# Shaping a minibinder for a PepSY domain-containing protein

The target is a PepSY domain-containing protein from a Gemmataceae bacterium, possibly just one domain of it. Its site combines a helical surface, an exposed strand edge and nearby loops. The binder is a 92-residue miniprotein. Every structure and outcome here is computed, and no affinity is measured.

Target sequence: MASVTLEEMQQDDLVMSVARALALANEAAITQGTDPAASLVTITEETPPTGRAWRINYGPREYVNRRGGDLIVVVDERSGDVLRVLRGQ

Starting binder: SDPYYSKPKIQTADVNGDRYLVIVRRRKSTGNIKLSVVKIDKAGFIIPGTYISTILKNEKKQVYKSDEFEIKIVVEPADDGDDIKVTVYPLN

The predicted pose of the binder on its target:
């Protein structure tokens, strides 16, 4: 079973892009009072005219019988800027 | 959009007290799945030396087992669409 070096990870642009965006979004989430370690994190790609962005959703780790309350942080891939911070409900 | 791969399915998974970033995408030309997995710390930073990348065949259900991380990753169609369901379990 092969492992990959740090150099090989740096050459996988998608993984590095997502990881960078996640780290930046986690900082924003903490500022908003949401603990990333206590959250179920899902990430989707957005393709606005300004370029690809990562939409990071912080939800409950266990199922709850209600909607809303998730934190959403959208991070621009190229700049690392937080484009949007949304709280549901 | 990417001319070679589907939109990626990306999620975190918590297994055995560790957190993983899991990324899957489908190669358009073959339908095969590129699976990328890496361990991340509490802040979301990649833990060096923990990156795995592999290709899974285009079949209904694929199971990838990592002895190194002591996990298994199940990749299967979510519905009859383009979506992919990814679940991470302890290896045993």
């Amino acid at each position: 079973m092969a492992s990959v070096t740090l150099e090989e990870m740096q050459q996988d642009d998608l993984v590095m892009s997502v990881a960078r965006a996640l780290a930046l979004a986690n900082e924003a989430a903490i500022t908003q009072g949401t603990d990333p370690a206590a959250s179920l994190v899902t990430i989707t790609e957005e393709t606005p005219p300004t370029g690809r962005a990562w939409r990071i959703n912080y939800g409950p780790r266990e199922y709850v019988n209600r909607r809303g309350g998730d934190l959403i942080v959208v991070v621009d891939e190229r700049s690392g800027d937080v484009l949007r911070v949304l709280r549901g409900q | 959009s990417d001319p070679y791969y589907s939109k990626p399915k990306i999620q975190t998974a918590d297994v055995n007290g560790d957190r993983y970033l899991v990324i899957v995408r489908r190669r358009k030309s073959t339908g095969n799945i590129k699976l990328s997995v890496v361990k991340i710390d509490k802040a979301g930073f990649i833990i060096p030396g923990t990156y795995i990348s592999t290709i899974l065949k285009n079949e209904k259900k694929q199971v990838y087992k990592s002895d190194e991380f002591e996990i298994k990753i199940v990749v299967e169609p979510a519905d009859d669409g383009d979506d992919i369901k990814v679940t991470v379990y302890p290896l045993n």

In the starting model, the binder's first strand pairs with target Val41 and Ile43, while its second lies against target Leu14, Val15, Val18 and Ala19. Each mutant is made from and compared with the current lead, initially the starting binder. Residues belong to the binder unless marked as the target's.

## 1. Ala43 to Val, Asp67 to Ala, Glu68 to Gln

This mutant is predicted to bind less strongly. Position 43 keeps its backbone hydrogen bond to target Asn26, and neither of the other loop positions has a firm contact before or after. Tyr51 loses its packing against target Met9, but the contacts offer no clear cause.

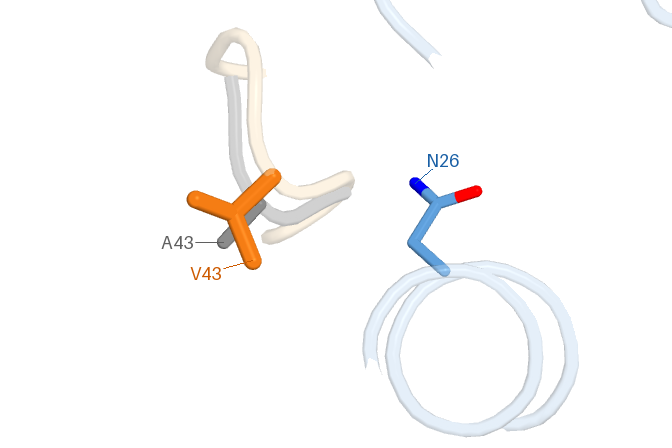
Ala43 to Val beside target Asn26, with the old side chain gray, the new one orange and target residues blue. These views use one predicted model apiece and draw its polar contacts as dashes; the text goes by what most predictions agree on, which may be fewer bonds.

## 2. Arg19 to Lys, Asp67 to Pro, Asp82 to Lys

We'd expect weaker binding than the current lead's. Arg19, on the second strand, hydrogen-bonds to the backbone of target Pro36 and Ser39. Lysine loses these bonds yet remains near the like charge of target Arg61, suggesting that arginine's branched guanidinium group matters more than its charge. The other changes lie outside the interface. The binder also shifts, and Tyr51 leaves target Val4 and Met9.

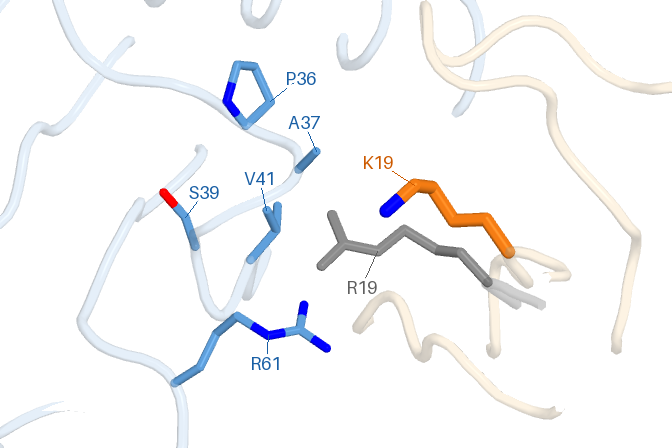
Arg19 to Lys near target Pro36, Ser39 and Arg61.

## 3. Phe45 to His, Ile55 to Thr, Asp67 to Lys

The predicted binding verdict is favorable, and this mutant becomes the current lead. Loop residue Phe45 packs against target Ala23, which histidine only grazes. Positions 55 and 67 make no lasting contact. Arg19 adds a hydrogen bond to the backbone of target Ala37, which may help, though no single change can take the credit.

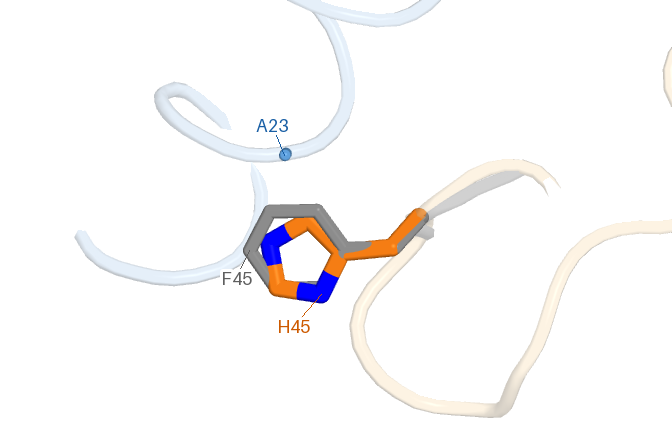
Phe45 to His beside target Ala23.

## 4. Lys7 to Ala, Ala43 to Val, Tyr51 to Phe

These changes seem to disfavor complex formation in the model. Loop residue Tyr51 hydrogen-bonds to target Asp12 and packs against it and target Val4, Met9 and Val15. Phenylalanine, lacking the hydroxyl, keeps only the packing on target Asp12 and Val15, a plausible cost. Positions 7 and 43 interact as before.

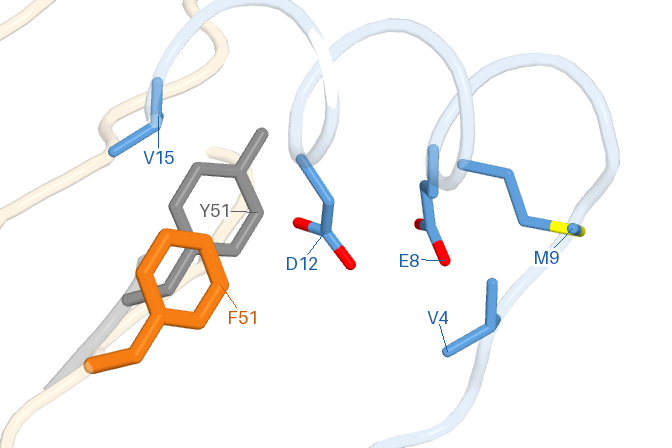
Tyr51 to Phe among target Val4, Met9, Asp12 and Val15.

## 5. Ser36 to Ala, Lys72 to Val

For binding, this pair is predicted to be beneficial, and it is carried forward in the current lead. On the third strand, position 36 trades a hydrogen bond to target Asp12 for packing against target Gln11. Binder Gln11 also settles against target Thr42, while Pro8 leaves target Leu14. A small nonpolar group may fit better here, although Val72, away from the interface, could contribute indirectly.

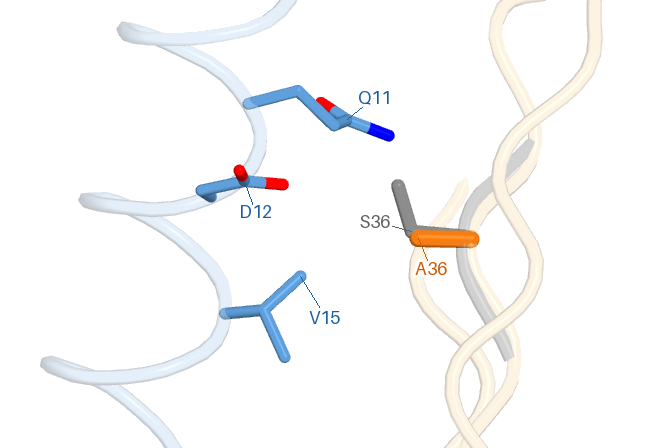
Ser36 to Ala near target Gln11, Asp12 and Val15.

## 6. Arg19 to Ala, Ile23 to Val, Ala43 to Ser

This mutant is expected to bind far less strongly. Alanine cannot reach the target loop that Arg19 holds. On the same strand, valine keeps Ile23's contacts with target Leu14 and Val15 but falls short of target Val18. Ser43 retains the backbone bond. The polar and hydrophobic losses may well compound.

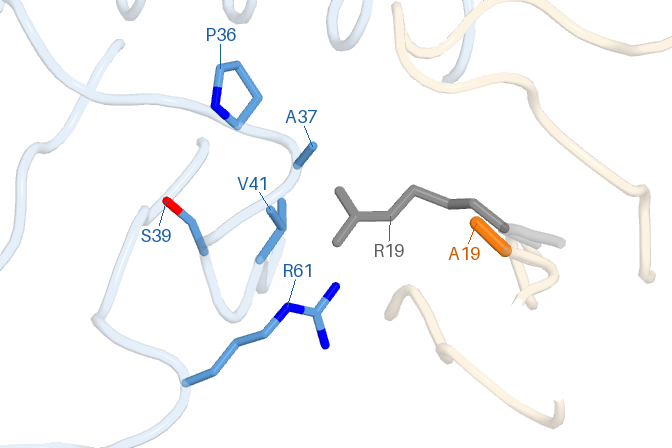
Arg19 to Ala near target Pro36, Ala37 and Ser39.

## 7. Leu21 to Asp, Leu35 to Asn, Gly44 to Phe

We'd expect much weaker binding, and the model cannot place this mutant reliably. In the current lead, Leu21 rests on target Val18 and Ala19, where burying a carboxylate should be costly. Leu35 only brushes target Gln11, and Gly44 skirts the target helix, perhaps leaving no room for a ring. Without a dependable structure, these explanations remain conjecture.

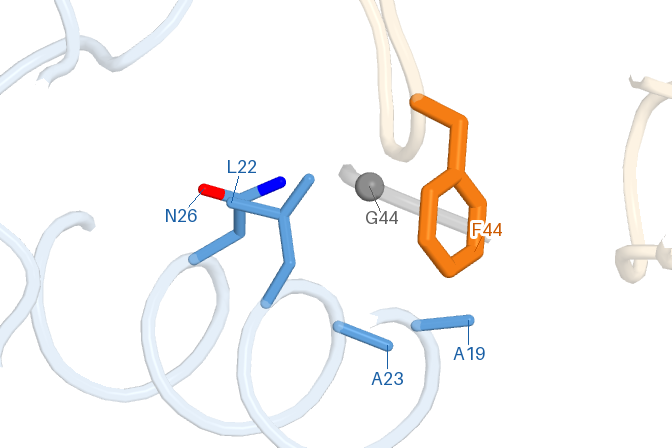
Gly44 to Phe near target Ala19, Leu22, Ala23 and Asn26.

## 8. Gln11 to Leu, Arg19 to Ser, Val38 to Phe

The computed verdict is strongly unfavorable. Serine gives up Arg19's hold on the target loop, and Leu11 loosens the first strand's contact with target Thr42. Phe38 packs against target Met9 and Val15, where valine hardly reaches, but this apparently cannot compensate. Arg25 and Lys34 also lose their contacts with target Gln11.

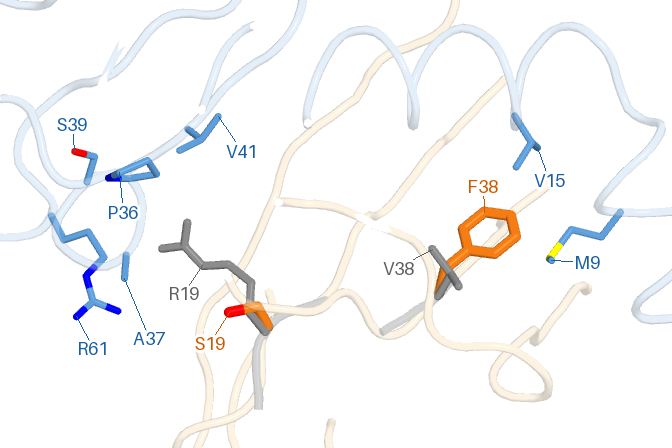
Arg19 to Ser and Val38 to Phe, with target Met9, Val15, Pro36 and Ser39.

## 9. Thr12 to Trp, Ala43 to Ile, Ser53 to Asp

Relative to the current lead, these changes are predicted to disfavor the complex greatly. Thr12 hydrogen-bonds to the backbone of target Val41. Tryptophan adds packing against target Leu22 and Asn26, but those bonds disappear, as does Ile10's to target Ile43. Its bulk may pry the paired strands apart. Binder Ile43 also loses the backbone bond to target Asn26, while position 53 stays peripheral.

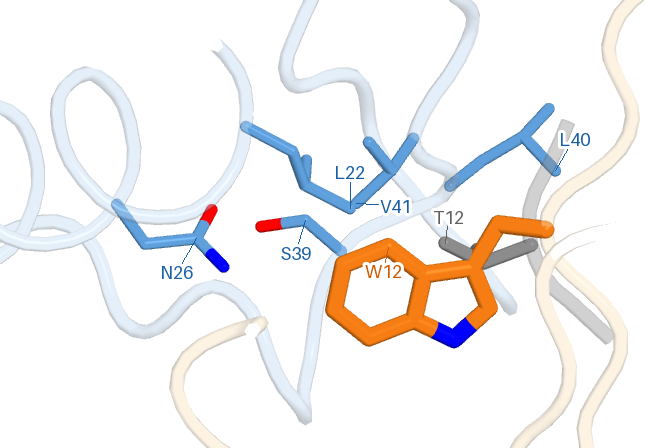
Thr12 to Trp near target Leu22, Asn26 and Val41.

## 10. Asp14 to Asn, Arg25 to Asn, Leu35 to Ala

As far as binding goes, this set is predicted to be highly detrimental. Neutral Asn14 exchanges the first strand's salt bridge with target Arg61 for a hydrogen bond to the backbone of target Ala37. Asn25 still bonds to target Gln11 but lacks arginine's packing on target Leu14, and Ala35 loses a marginal contact. Losing both charge pairing and packing plausibly explains the drop.

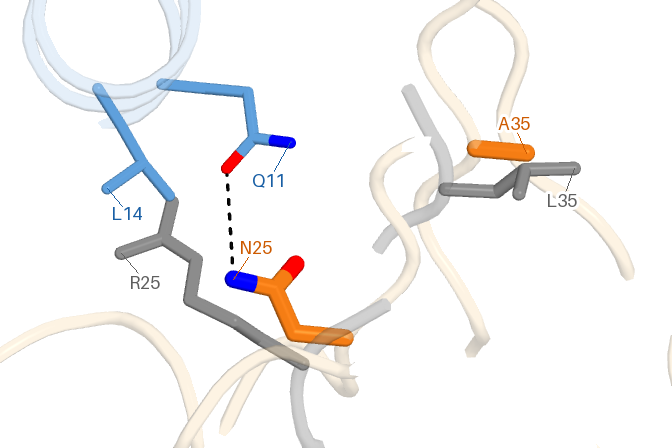
Arg25 to Asn and Leu35 to Ala near target Gln11 and Leu14.

## 11. His45 to Ala, Tyr51 to Asp

This mutant is predicted to bind less strongly. Alanine removes only a glancing contact with target Ala23. Aspartate, however, loses Tyr51's hold on target Asp12 and Val15, and its negative charge is likely unwelcome near that acidic residue. Ile23 and Ile46 also lose some packing on the target helix.

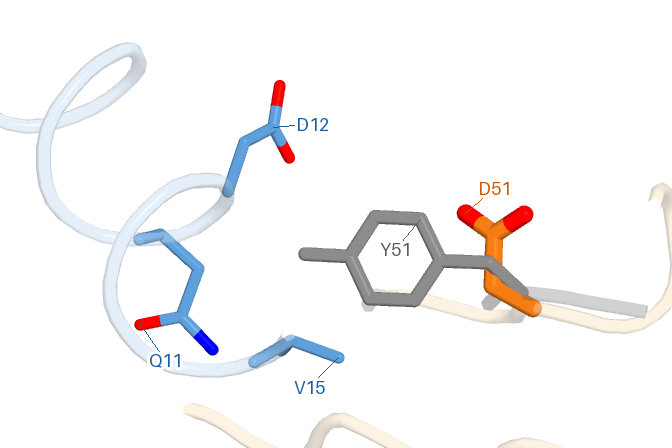
Tyr51 to Asp near target Gln11, Asp12 and Val15.

## 12. Ile10 to Thr, Ile23 to Tyr, Ala43 to Met

We'd expect binding to fall below the current lead's. Thr10 preserves strand pairing but loses isoleucine's contact with target Trp54. Tyr23 keeps its position's packing and adds a hydrogen bond to target Gln11, while Met43 reaches target Ile30. Neighboring Leu21 and Arg25 lose target Val18 and Leu14, respectively, so a poorer hydrophobic fit may outweigh the additions.

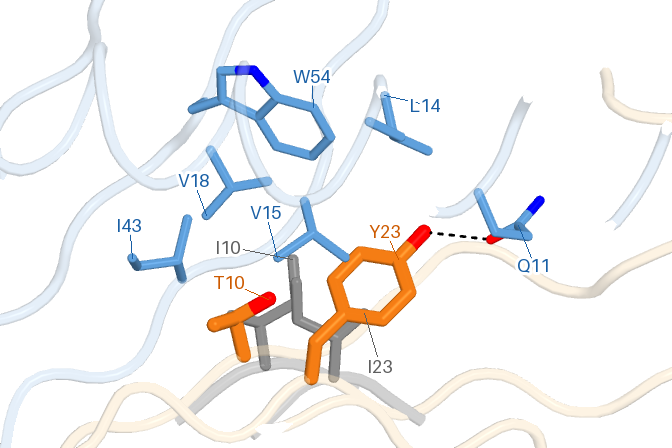
Ile10 to Thr and Ile23 to Tyr among target Gln11, Leu14, Val18 and Trp54.

## 13. Asp14 to Glu, Leu21 to Phe, Tyr51 to His

The predicted verdict is sharply unfavorable. Glu14 keeps the salt bridge to target Arg61 but not the packing. His51 likewise bonds to target Asp12 without packing on it or target Val15. Phe21 extends leucine's contacts to target Val15, yet Arg19 loses part of its grip. Preserving chemistry seems insufficient when shapes change.

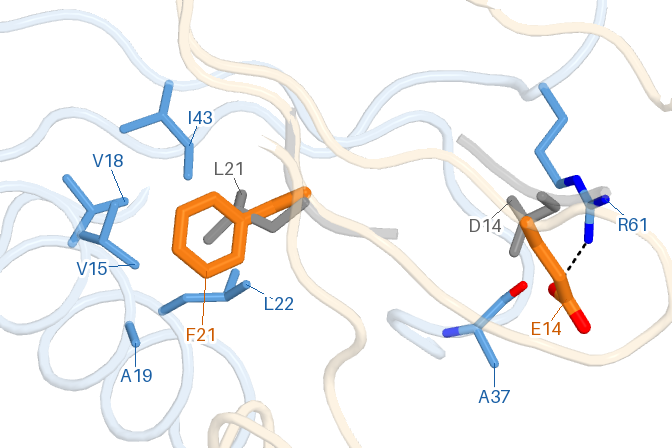
Leu21 to Phe and Asp14 to Glu near target Val15, Val18, Ala19 and Arg61.

## 14. Ser6 to Glu, Ile52 to Val, Gln62 to Pro

These changes seem to favor complex formation in the model, and the mutant becomes the current lead. None of these positions, two in loops and one on the fourth strand, holds the target before or after. Arg19 even loses its bond to target Ala37, and Tyr51 its packing on target Asp12. The contacts do not explain the gain.

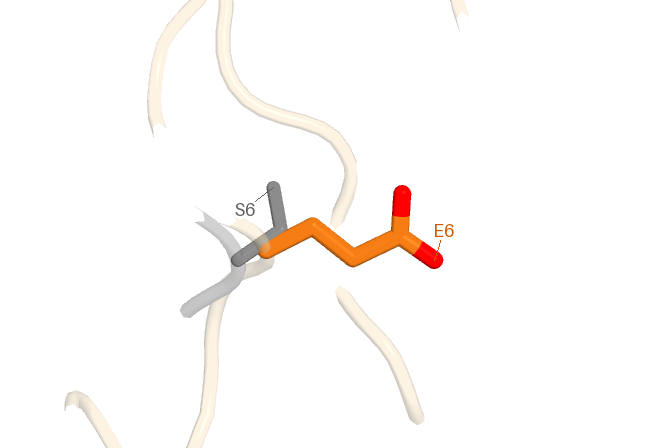
Ser6 to Glu, with no target residue close enough to be drawn.

## 15. Tyr5 to Phe, Arg19 to Gln

The predicted effect on binding is detrimental. Phe5, in the N-terminal loop, still packs against target Glu7 but cannot hydrogen-bond to it. Gln19 merely brushes target Ala37 and loses the bonds to target Pro36 and Ser39. Although polar, glutamine presumably lacks the necessary reach.

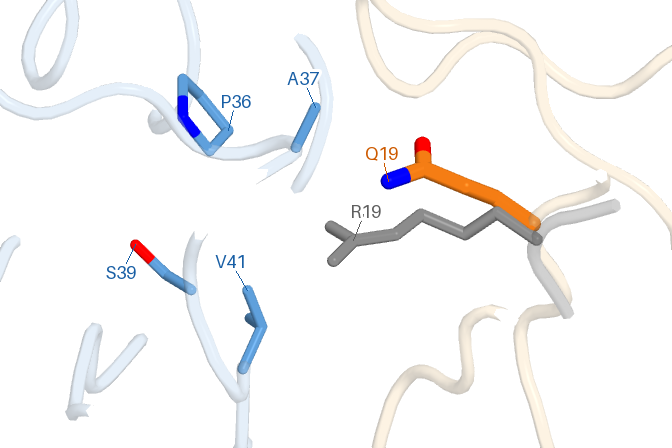
Arg19 to Gln near target Pro36, Ala37 and Ser39.

## 16. Ile10 to Leu, Lys34 to Ser

This mutant is expected to bind much less strongly. Leu10 retains the strand pairing and the packing against target Val18, Ile43 and Trp54. On the third strand, Ser34 replaces lysine's packing on target Gln11 with a hydrogen bond, and Leu21 loses target Ala19. Isoleucine's branching may suit the strand better, but such modest differences do not account for so large a drop.

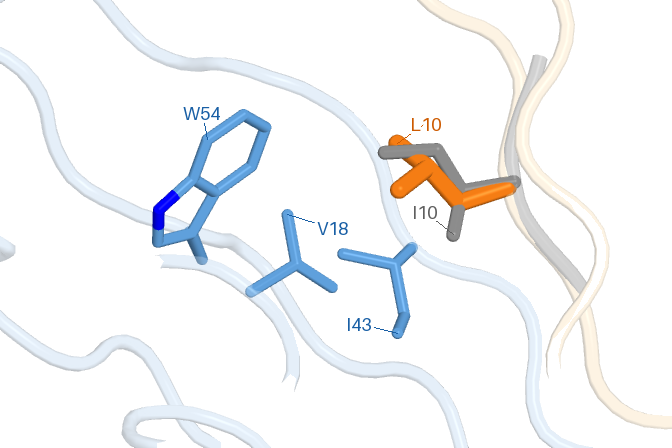
Ile10 to Leu among target Val18, Ile43 and Trp54.

## 17. Gln11 to Glu, Ala43 to Met

We'd expect weaker binding than the current lead's. Met43 keeps the backbone bond and adds packing on target Asn26 and Ile30. Glu11, however, leaves target Thr42, and its neighbors Ile10 and Thr12 lose their backbone pairing with the target. That disruption is the likely cost, though either change could cause it.

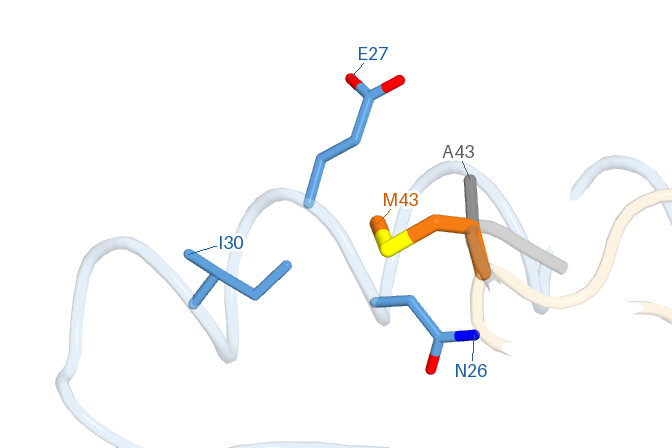
Ala43 to Met near target Asn26, Glu27 and Ile30.

## 18. Arg19 to Trp, Lys42 to Glu, Tyr51 to Phe

The computed verdict is strongly unfavorable. Trp19 packs against target Ala37 but loses the bonds to target Pro36 and Ser39. Phe51 packs against target Asp12 and Val15 without tyrosine's hydrogen bond, and position 42 still only grazes target Asn26. Aromatic bulk seems a poor substitute for well-placed hydrogen-bond donors.

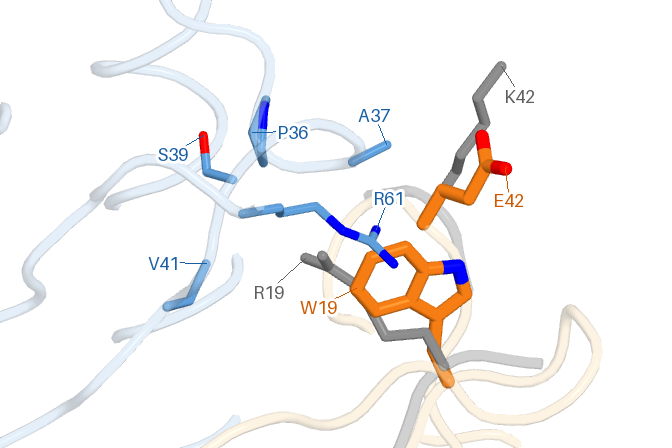
Arg19 to Trp and Lys42 to Glu, with target Pro36, Ala37, Ser39 and Arg61.

## What this target wants from a binder

The best design is mutant 14, which also carries the changes of mutants 3 and 5. It is predicted to bind far better than the starting binder, with a confidently modelled interface.

Final binder: SDPYYEKPKIQTADVNGDRYLVIVRRRKSTGNIKLAVVKIDKAGHIIPGTYVSTTLKNEKKPVYKSKEFEIVIVVEPADDGDDIKVTVYPLN

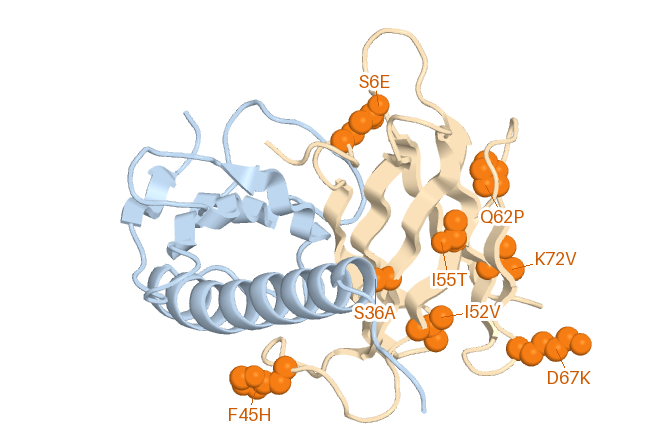
The final complex, with the target pale blue, the binder pale orange and side chains that differ from the start as orange spheres.

Because changes always come in groups, preferences at single positions are inferences. The predictions favor a first strand that pairs with target Val41 and Ile43, with Ile10 against target Val18 and Trp54, neutral Gln11 on target Thr42, and compact Thr12. Medium-sized aliphatic side chains, Leu21 and Ile23, suit the helical patch at target Val15, Val18 and Ala19.

Around this core, the predictions favor specific polar partners. Asp14 pairs with target Arg61, and Arg19 reaches the backbone of target Pro36 and Ser39; every mutant replacing that arginine fares worse. Tyr51 supplies both a hydroxyl for target Asp12 and a ring for target Val15. Tyr5 and Arg27 engage target Glu7, while Arg25 and Lys34 meet target Gln11. Small alanines suffice at positions 36 and 43.

The predictions argue against burying charge on the hydrophobic patch, crowding the paired strands, and trading these polar anchors for extra bulk. The improved designs leave the core side chains intact and vary only their surroundings.